Exploring a minibinder's interface with a YhcH/YjgK/YiaL family protein

The target is a bacterial protein of the YhcH/YjgK/YiaL family.

Target sequence: MITDKLENAELYYSVNPHLSKGFRFLKINDISHLDAGKYEIDGDNVFAFVQEYNTKPAEQGVWEAHHKYIDIQYVHSGEEYLAYTHIENLRIIKEYDPEKEFYNLEGEGDKVHLKSGYFSVLFPQDGHIPQLNFKESVPVKKVVVKVAVE

Starting binder sequence: RRFTLEEAFLRFLRALGFGEEAIRPAAERFRRARERGRDEEALEEMAEAFTPEELREILEEAR

All structures here are computer models, and the effects on binding are predicted from them rather than measured.

The first variant combines Phe18Ala and Ala22Leu. The binder's Phe18, in the loop after its first helix, lies against the target's Lys21, Arg24, Phe25, Ile28 and Ile41, while Ala22, in the second helix, meets target Phe25 and Ile41. Predicted binding is sharply reduced, and the binder can no longer be placed reliably. Losing the ring probably empties a hydrophobic site, though leucine may also crowd it. The starting design remains the template, the best design so far and the one on which replacements are made.

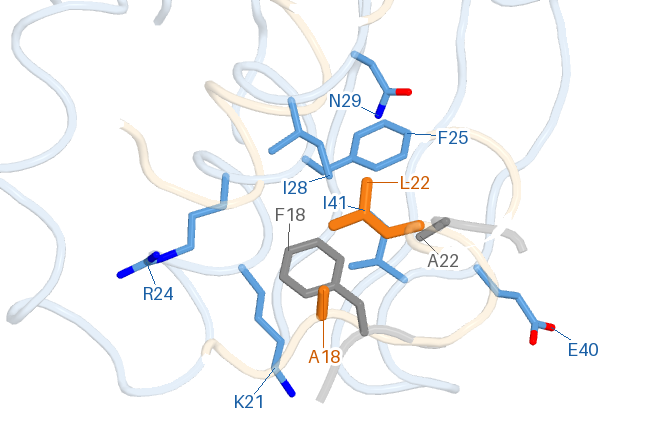
Phe18Ala and Ala22Leu laid onto the earlier pose near target Lys21, Arg24, Phe25, Ile28 and Ile41, with old side chains gray, new ones orange and target residues blue. Here and below, any dashes link polar atoms that lie close in one sampled model; only those that persist from model to model count as bonds in the text.

Leu16Met and Arg32His alter a first-helix residue that rests on the target's Arg24 and a second-helix residue that touches its His33. The pair ranks worse, with no dependable model of the complex. Methionine is more flexible than leucine and histidine has less reach than arginine, so either could loosen a contact.

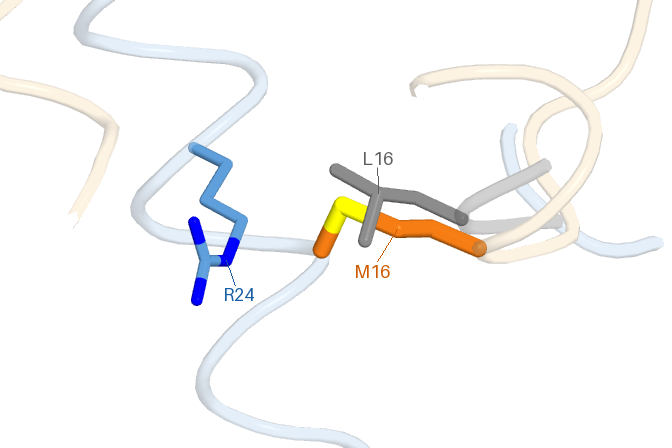
Leu16Met beside target Arg24.

Ala49Leu sits in the binder's third helix, where alanine makes a backbone hydrogen bond to the target's Arg24 and nestles against its Lys27 and Ile28. The replacement is expected to reduce affinity greatly, and the binding position becomes uncertain. With the backbone so close to the target, there is probably little room for a larger side chain.

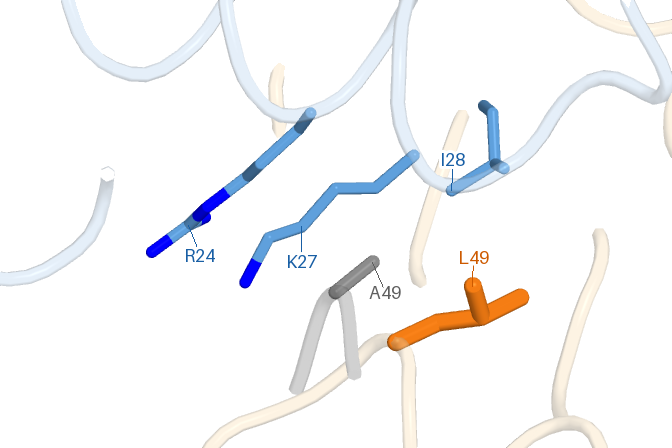
Ala49Leu with target Arg24, Lys27 and Ile28.

Pro25Leu and Arg31Glu both fall in the second helix. Pro25 touches the target's Asn29 and Leu34, whereas Arg31 has no lasting partner. The modelled interface improves, and this variant becomes the template. Leu25 keeps proline's contacts and adds target Phe25 and Tyr39. Binder Glu21 also meets Tyr39, although Phe18 loses target Phe25 and Ala22 loses its close contacts. Leucine plausibly covers the hydrophobic patch better and steadies the helix, but a contribution from Glu31, which stays out of contact, cannot be excluded.

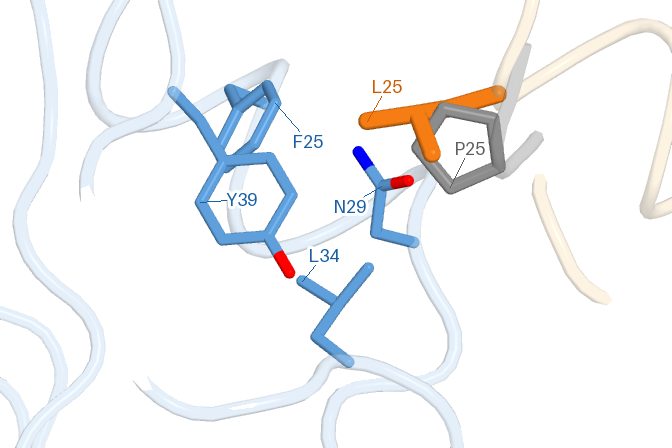
Pro25Leu with target Phe25, Asn29, Leu34 and Tyr39.

Glu28Ala shortens a second-helix side chain that has no regular contact with the target. Predicted binding is essentially unchanged, so the template keeps Glu28. Alanine finds no partner either, and both residues suit a helix, which may explain the tolerance.

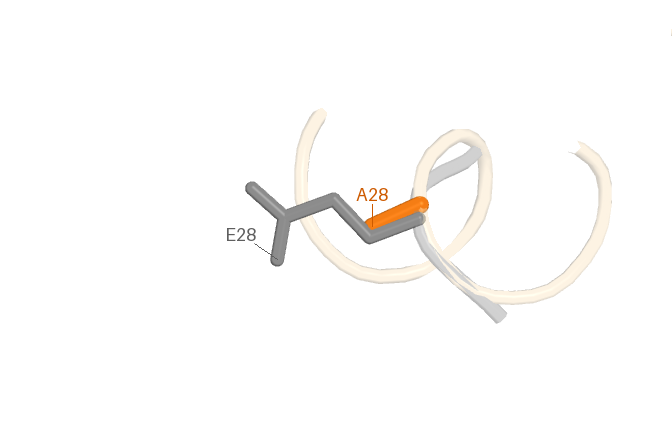
Glu28Ala, with no target residue close enough to draw.

In the first helix, Leu13Phe enlarges a residue that leans on the target's Ile28. This variant ranks worse. Phenylalanine touches both Ile28 and Arg24 on the target, binder Arg29 and Ala49 gain hydrogen bonds, and binder Phe50 loses Ile28. These contacts do not explain the decline; the ring may simply fit less well among the binder's own helices.

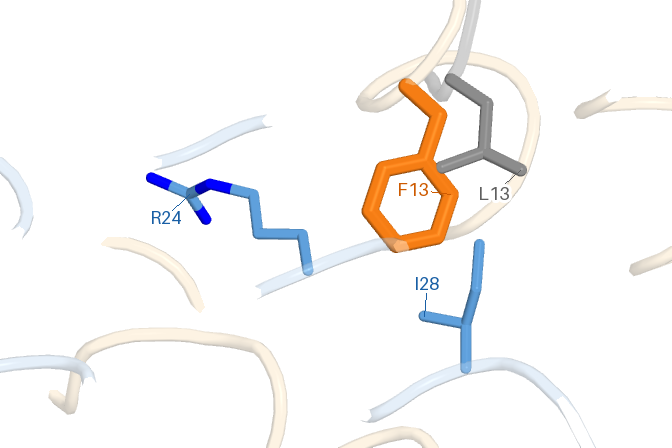
Leu13Phe with target Arg24 and Ile28.

Glu21His comes together with Ala22Thr. The binder's Glu21 lies against target Tyr39 and hydrogen-bonds to the backbone of Glu40, while Ala22 only grazes target Phe25, Glu40 and Ile41. The modelled interface deteriorates. Histidine keeps the old contacts and also rests on Glu40, and threonine adds a hydrogen bond to that residue's backbone. Threonine's poor fit to helices might outweigh these gains, but the two effects cannot be separated.

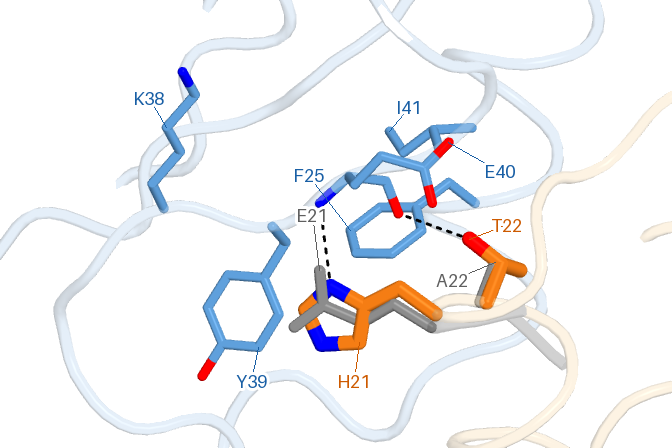
Glu21His and Ala22Thr near target Phe25, Tyr39, Glu40 and Ile41.

Leu25Ser puts a small polar group where the binder's leucine covers target Phe25, Asn29, Leu34 and Tyr39. Expected affinity falls steeply, and the models offer no trustworthy arrangement of the two chains. Serine presumably cannot cover this largely hydrophobic patch, which supports a real role for Leu25.

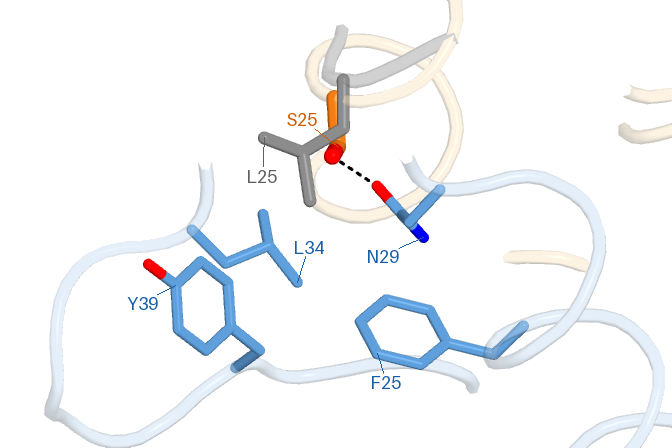
Leu25Ser with target Phe25, Asn29, Leu34 and Tyr39.

Phe18Asn is paired with Glu54Gln. In the template, Phe18 contacts the target's Lys21, Arg24, Ile28 and Ile41, and Glu54, in the fourth helix, forms a salt bridge with that same Arg24. The variant ranks far worse and cannot be positioned with confidence. Asparagine lacks the ring's nonpolar surface and glutamine lacks the charge for a salt bridge, so both may contribute.

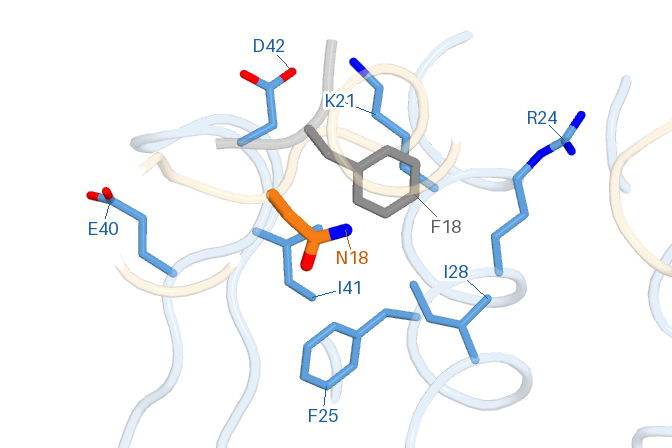
Phe18Asn laid onto the earlier pose near target Lys21, Arg24, Phe25, Ile28 and Ile41.

Ala49Lys introduces a long, charged side chain where the binder's alanine touches target Arg24 and Lys27 and hydrogen-bonds to Arg24 through its backbone. Predicted binding is much reduced, again without a reliable placement. As with leucine, size is the likely problem, perhaps compounded by repulsion from the two positive neighbours.

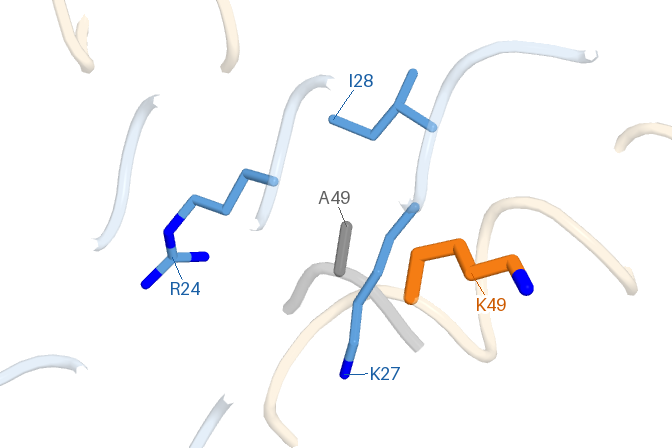
Ala49Lys with target Arg24, Lys27 and Ile28.

Glu45Arg reverses the charge of a third-helix residue that just brushes the target's Lys27. It ranks about level with the template and is not kept. Arginine is equally marginal to the interface, which probably explains why its charge matters little. Among several shifts elsewhere, binder Phe50 loses target Ile28, so that loss alone need not be costly.

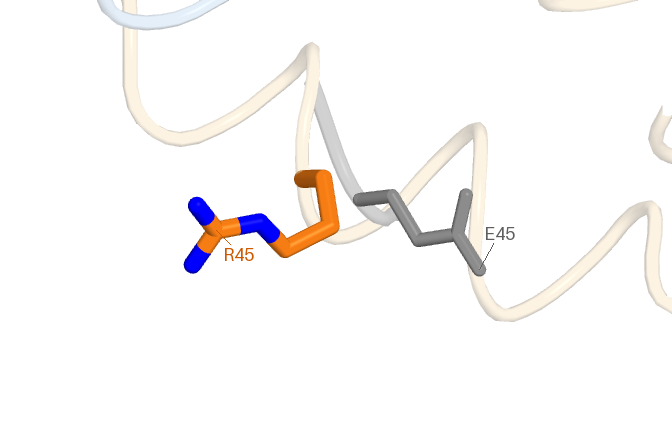
Glu45Arg, with no target residue close enough to draw.

Ala15Arg changes a first-helix position that makes no consistent contact with the target. The replacement is expected to enhance affinity and joins the template. Arginine makes no steady contact either, but binder Phe18 regains target Phe25, and binder Glu21 now sits close to the like-charged target Glu40. Any benefit appears indirect, and the contacts do not establish its cause.

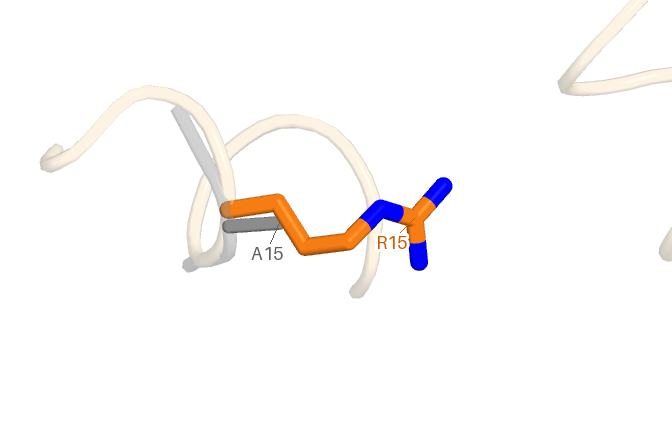
Ala15Arg, with no target residue close enough to draw.

Arg29Tyr is combined with Ala49Leu. The binder's Arg29, in the second helix, hydrogen-bonds to the backbone of target Ile28 and touches Ile28 and Asp30, while Ala49 still sits against target Arg24 and Lys27. The combination ranks far worse, leaving the binder's position unresolved. Ala49Leu was already very damaging alone, so little can be inferred about the tyrosine.

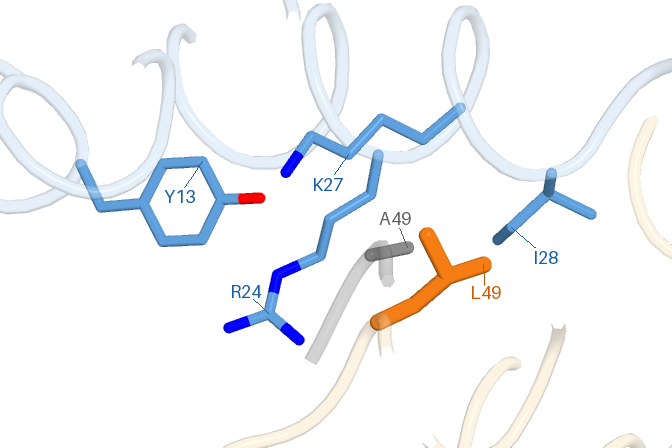
Ala49Leu with target Tyr13, Arg24, Lys27 and Ile28.

Gly17Tyr adds a ring to the loop beside the binder's Phe18, where glycine only skims target Lys21, Ile41 and Asp42. The modelled interface deteriorates badly. Tyrosine makes the same faint contacts, so they do not account for the result. Glycine can adopt backbone angles that strain other residues, and this turn may need them to present Phe18.

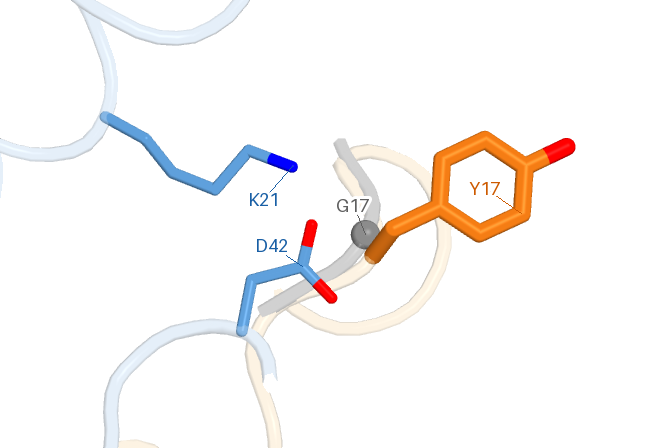
Gly17Tyr near target Lys21 and Asp42.

With Ala26Leu, a second-helix residue in light contact with the target's Ile28 and Asn29 becomes bulkier. Predicted binding is reduced. Leucine does settle against Ile28, but it may crowd a spot that accommodates alanine more easily.

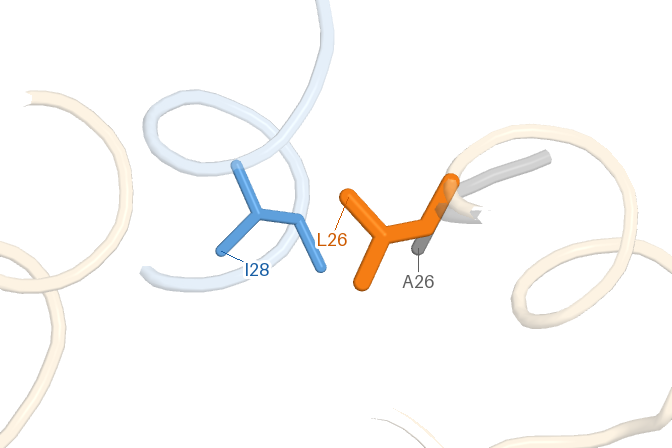
Ala26Leu beside target Ile28.

Glu21Ala trims a binder residue that touches target Tyr39 and hydrogen-bonds to the backbone of Glu40, while lying near Glu40's negative charge. This variant ranks better and becomes the template. Alanine gives up the hydrogen bond and the Tyr39 contact, keeping only a slight touch on Glu40. Relief of charge repulsion plausibly outweighs those losses. The earlier histidine also removed the charge, but it is bulkier and came with Ala22Thr, which may have masked any benefit.

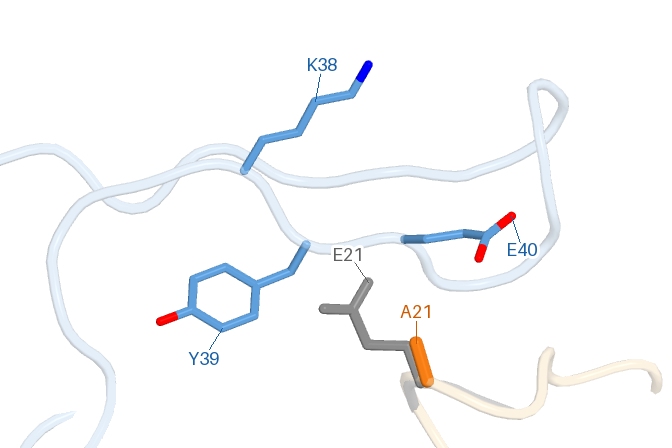
Glu21Ala near target Lys38, Tyr39 and Glu40.

Leu25Tyr and Arg29Tyr bring two rings into the second helix. Here Leu25 rests on target Phe25 and Tyr39, and Arg29 touches target Asn29 and Asp30 while hydrogen-bonding to the Ile28 backbone. Affinity is expected to drop substantially. Tyr25 retains only Tyr39, Tyr29 keeps its contacts but not the hydrogen bond, and binder Phe18 and Phe50 lose target Phe25 and Ile28, respectively. Poorer hydrophobic fit and the missing bond could both matter.

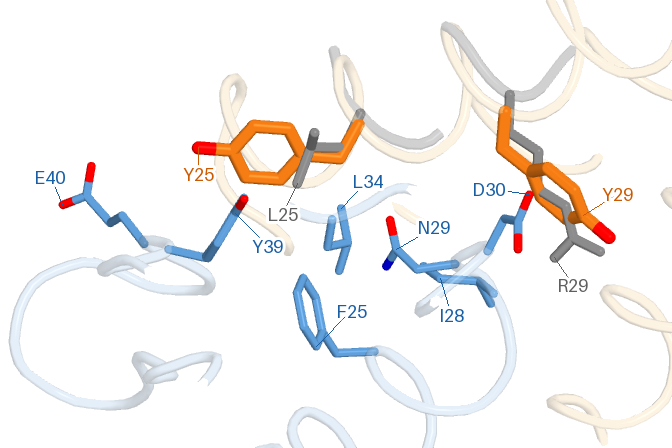
Leu25Tyr and Arg29Tyr near target Phe25, Ile28, Asn29, Asp30 and Tyr39.

Phe18Val keeps a hydrophobic residue at the binder position that touches target Lys21, Arg24, Phe25 and Ile41. It ranks far below the template. Valine scarcely reaches Lys21 and Ile41, and new contacts from binder Ala22, Leu25 and Ala26 fail to compensate. This single replacement suggests that the site needs the ring's size and shape as well as its hydrophobicity.

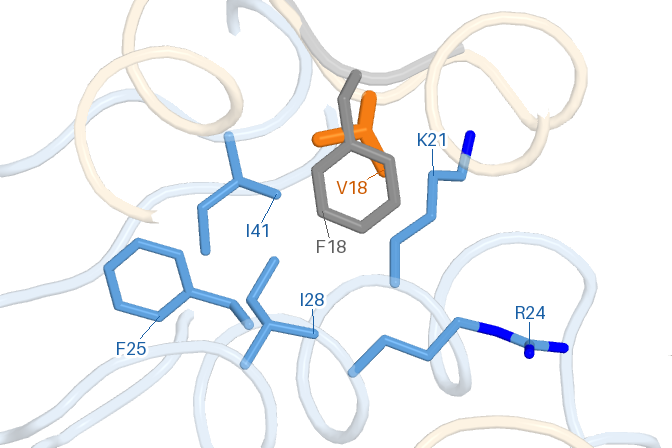
Phe18Val with target Lys21, Arg24, Phe25, Ile28 and Ile41.

Phe18Tyr adds a hydroxyl to that same ring, and the accompanying Arg29Met replaces the side chain that hydrogen-bonds to target Ile28 and touches Asn29 and Asp30. Predicted binding is greatly reduced. Tyr18 hydrogen-bonds to the backbone of target Lys21 and Phe25, but its close packing is limited to Lys21 and Ile41. Met29 adds target Leu34 and loses the hydrogen bond. Binder Leu25 and Arg32 gain contacts, while Met46 and Ala49 lose some. The hydroxyl may shift the ring unfavorably, though losing arginine could be just as important.

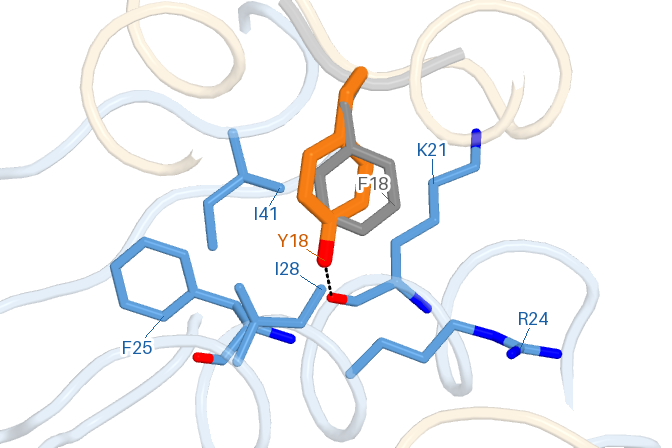
Phe18Tyr with target Lys21, Arg24, Phe25, Ile28 and Ile41.

The best design overall carries Ala15Arg, Glu21Ala, Pro25Leu and Arg31Glu. It ranks far better than the starting binder, and its interface is modelled with confidence.

Final binder sequence: RRFTLEEAFLRFLRRLGFGEAAIRLAAERFERARERGRDEEALEEMAEAFTPEELREILEEAR

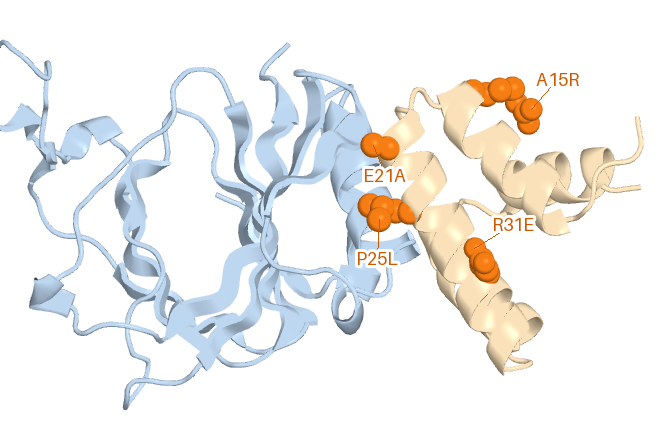
The final complex, with the target pale blue, the binder pale orange and the side chains that differ from the start as orange spheres.

Against this target, the predictions favor a binder with phenylalanine at position 18, set among the target's Lys21, Arg24, Phe25 and Ile41, and leucine at 25, covering target Phe25 and Tyr39. They favor keeping Gly17 in the loop, where binder Gly19 forms a backbone hydrogen bond with target Ile41. Binder Leu13, Met46 and Phe50 surround target Ile28, and a small alanine at 49 lets the backbone approach closely enough to hydrogen-bond with target Tyr13 and Arg24. The binder's Arg29, bonded to the backbone of target Ile28, and Glu54, paired with target Arg24, look worth keeping, as do Leu16 and Arg32, although each was changed only alongside another residue.

The predictions also favor alanine over glutamate at binder position 21, near target Glu40, and arginine at 15 for less clear reasons, while positions 28 and 45 tolerate the replacements tried. They argue against extra bulk at binder positions 13, 17, 26 and 49, and against shrinking the hydrophobic side chains at 18 and 25.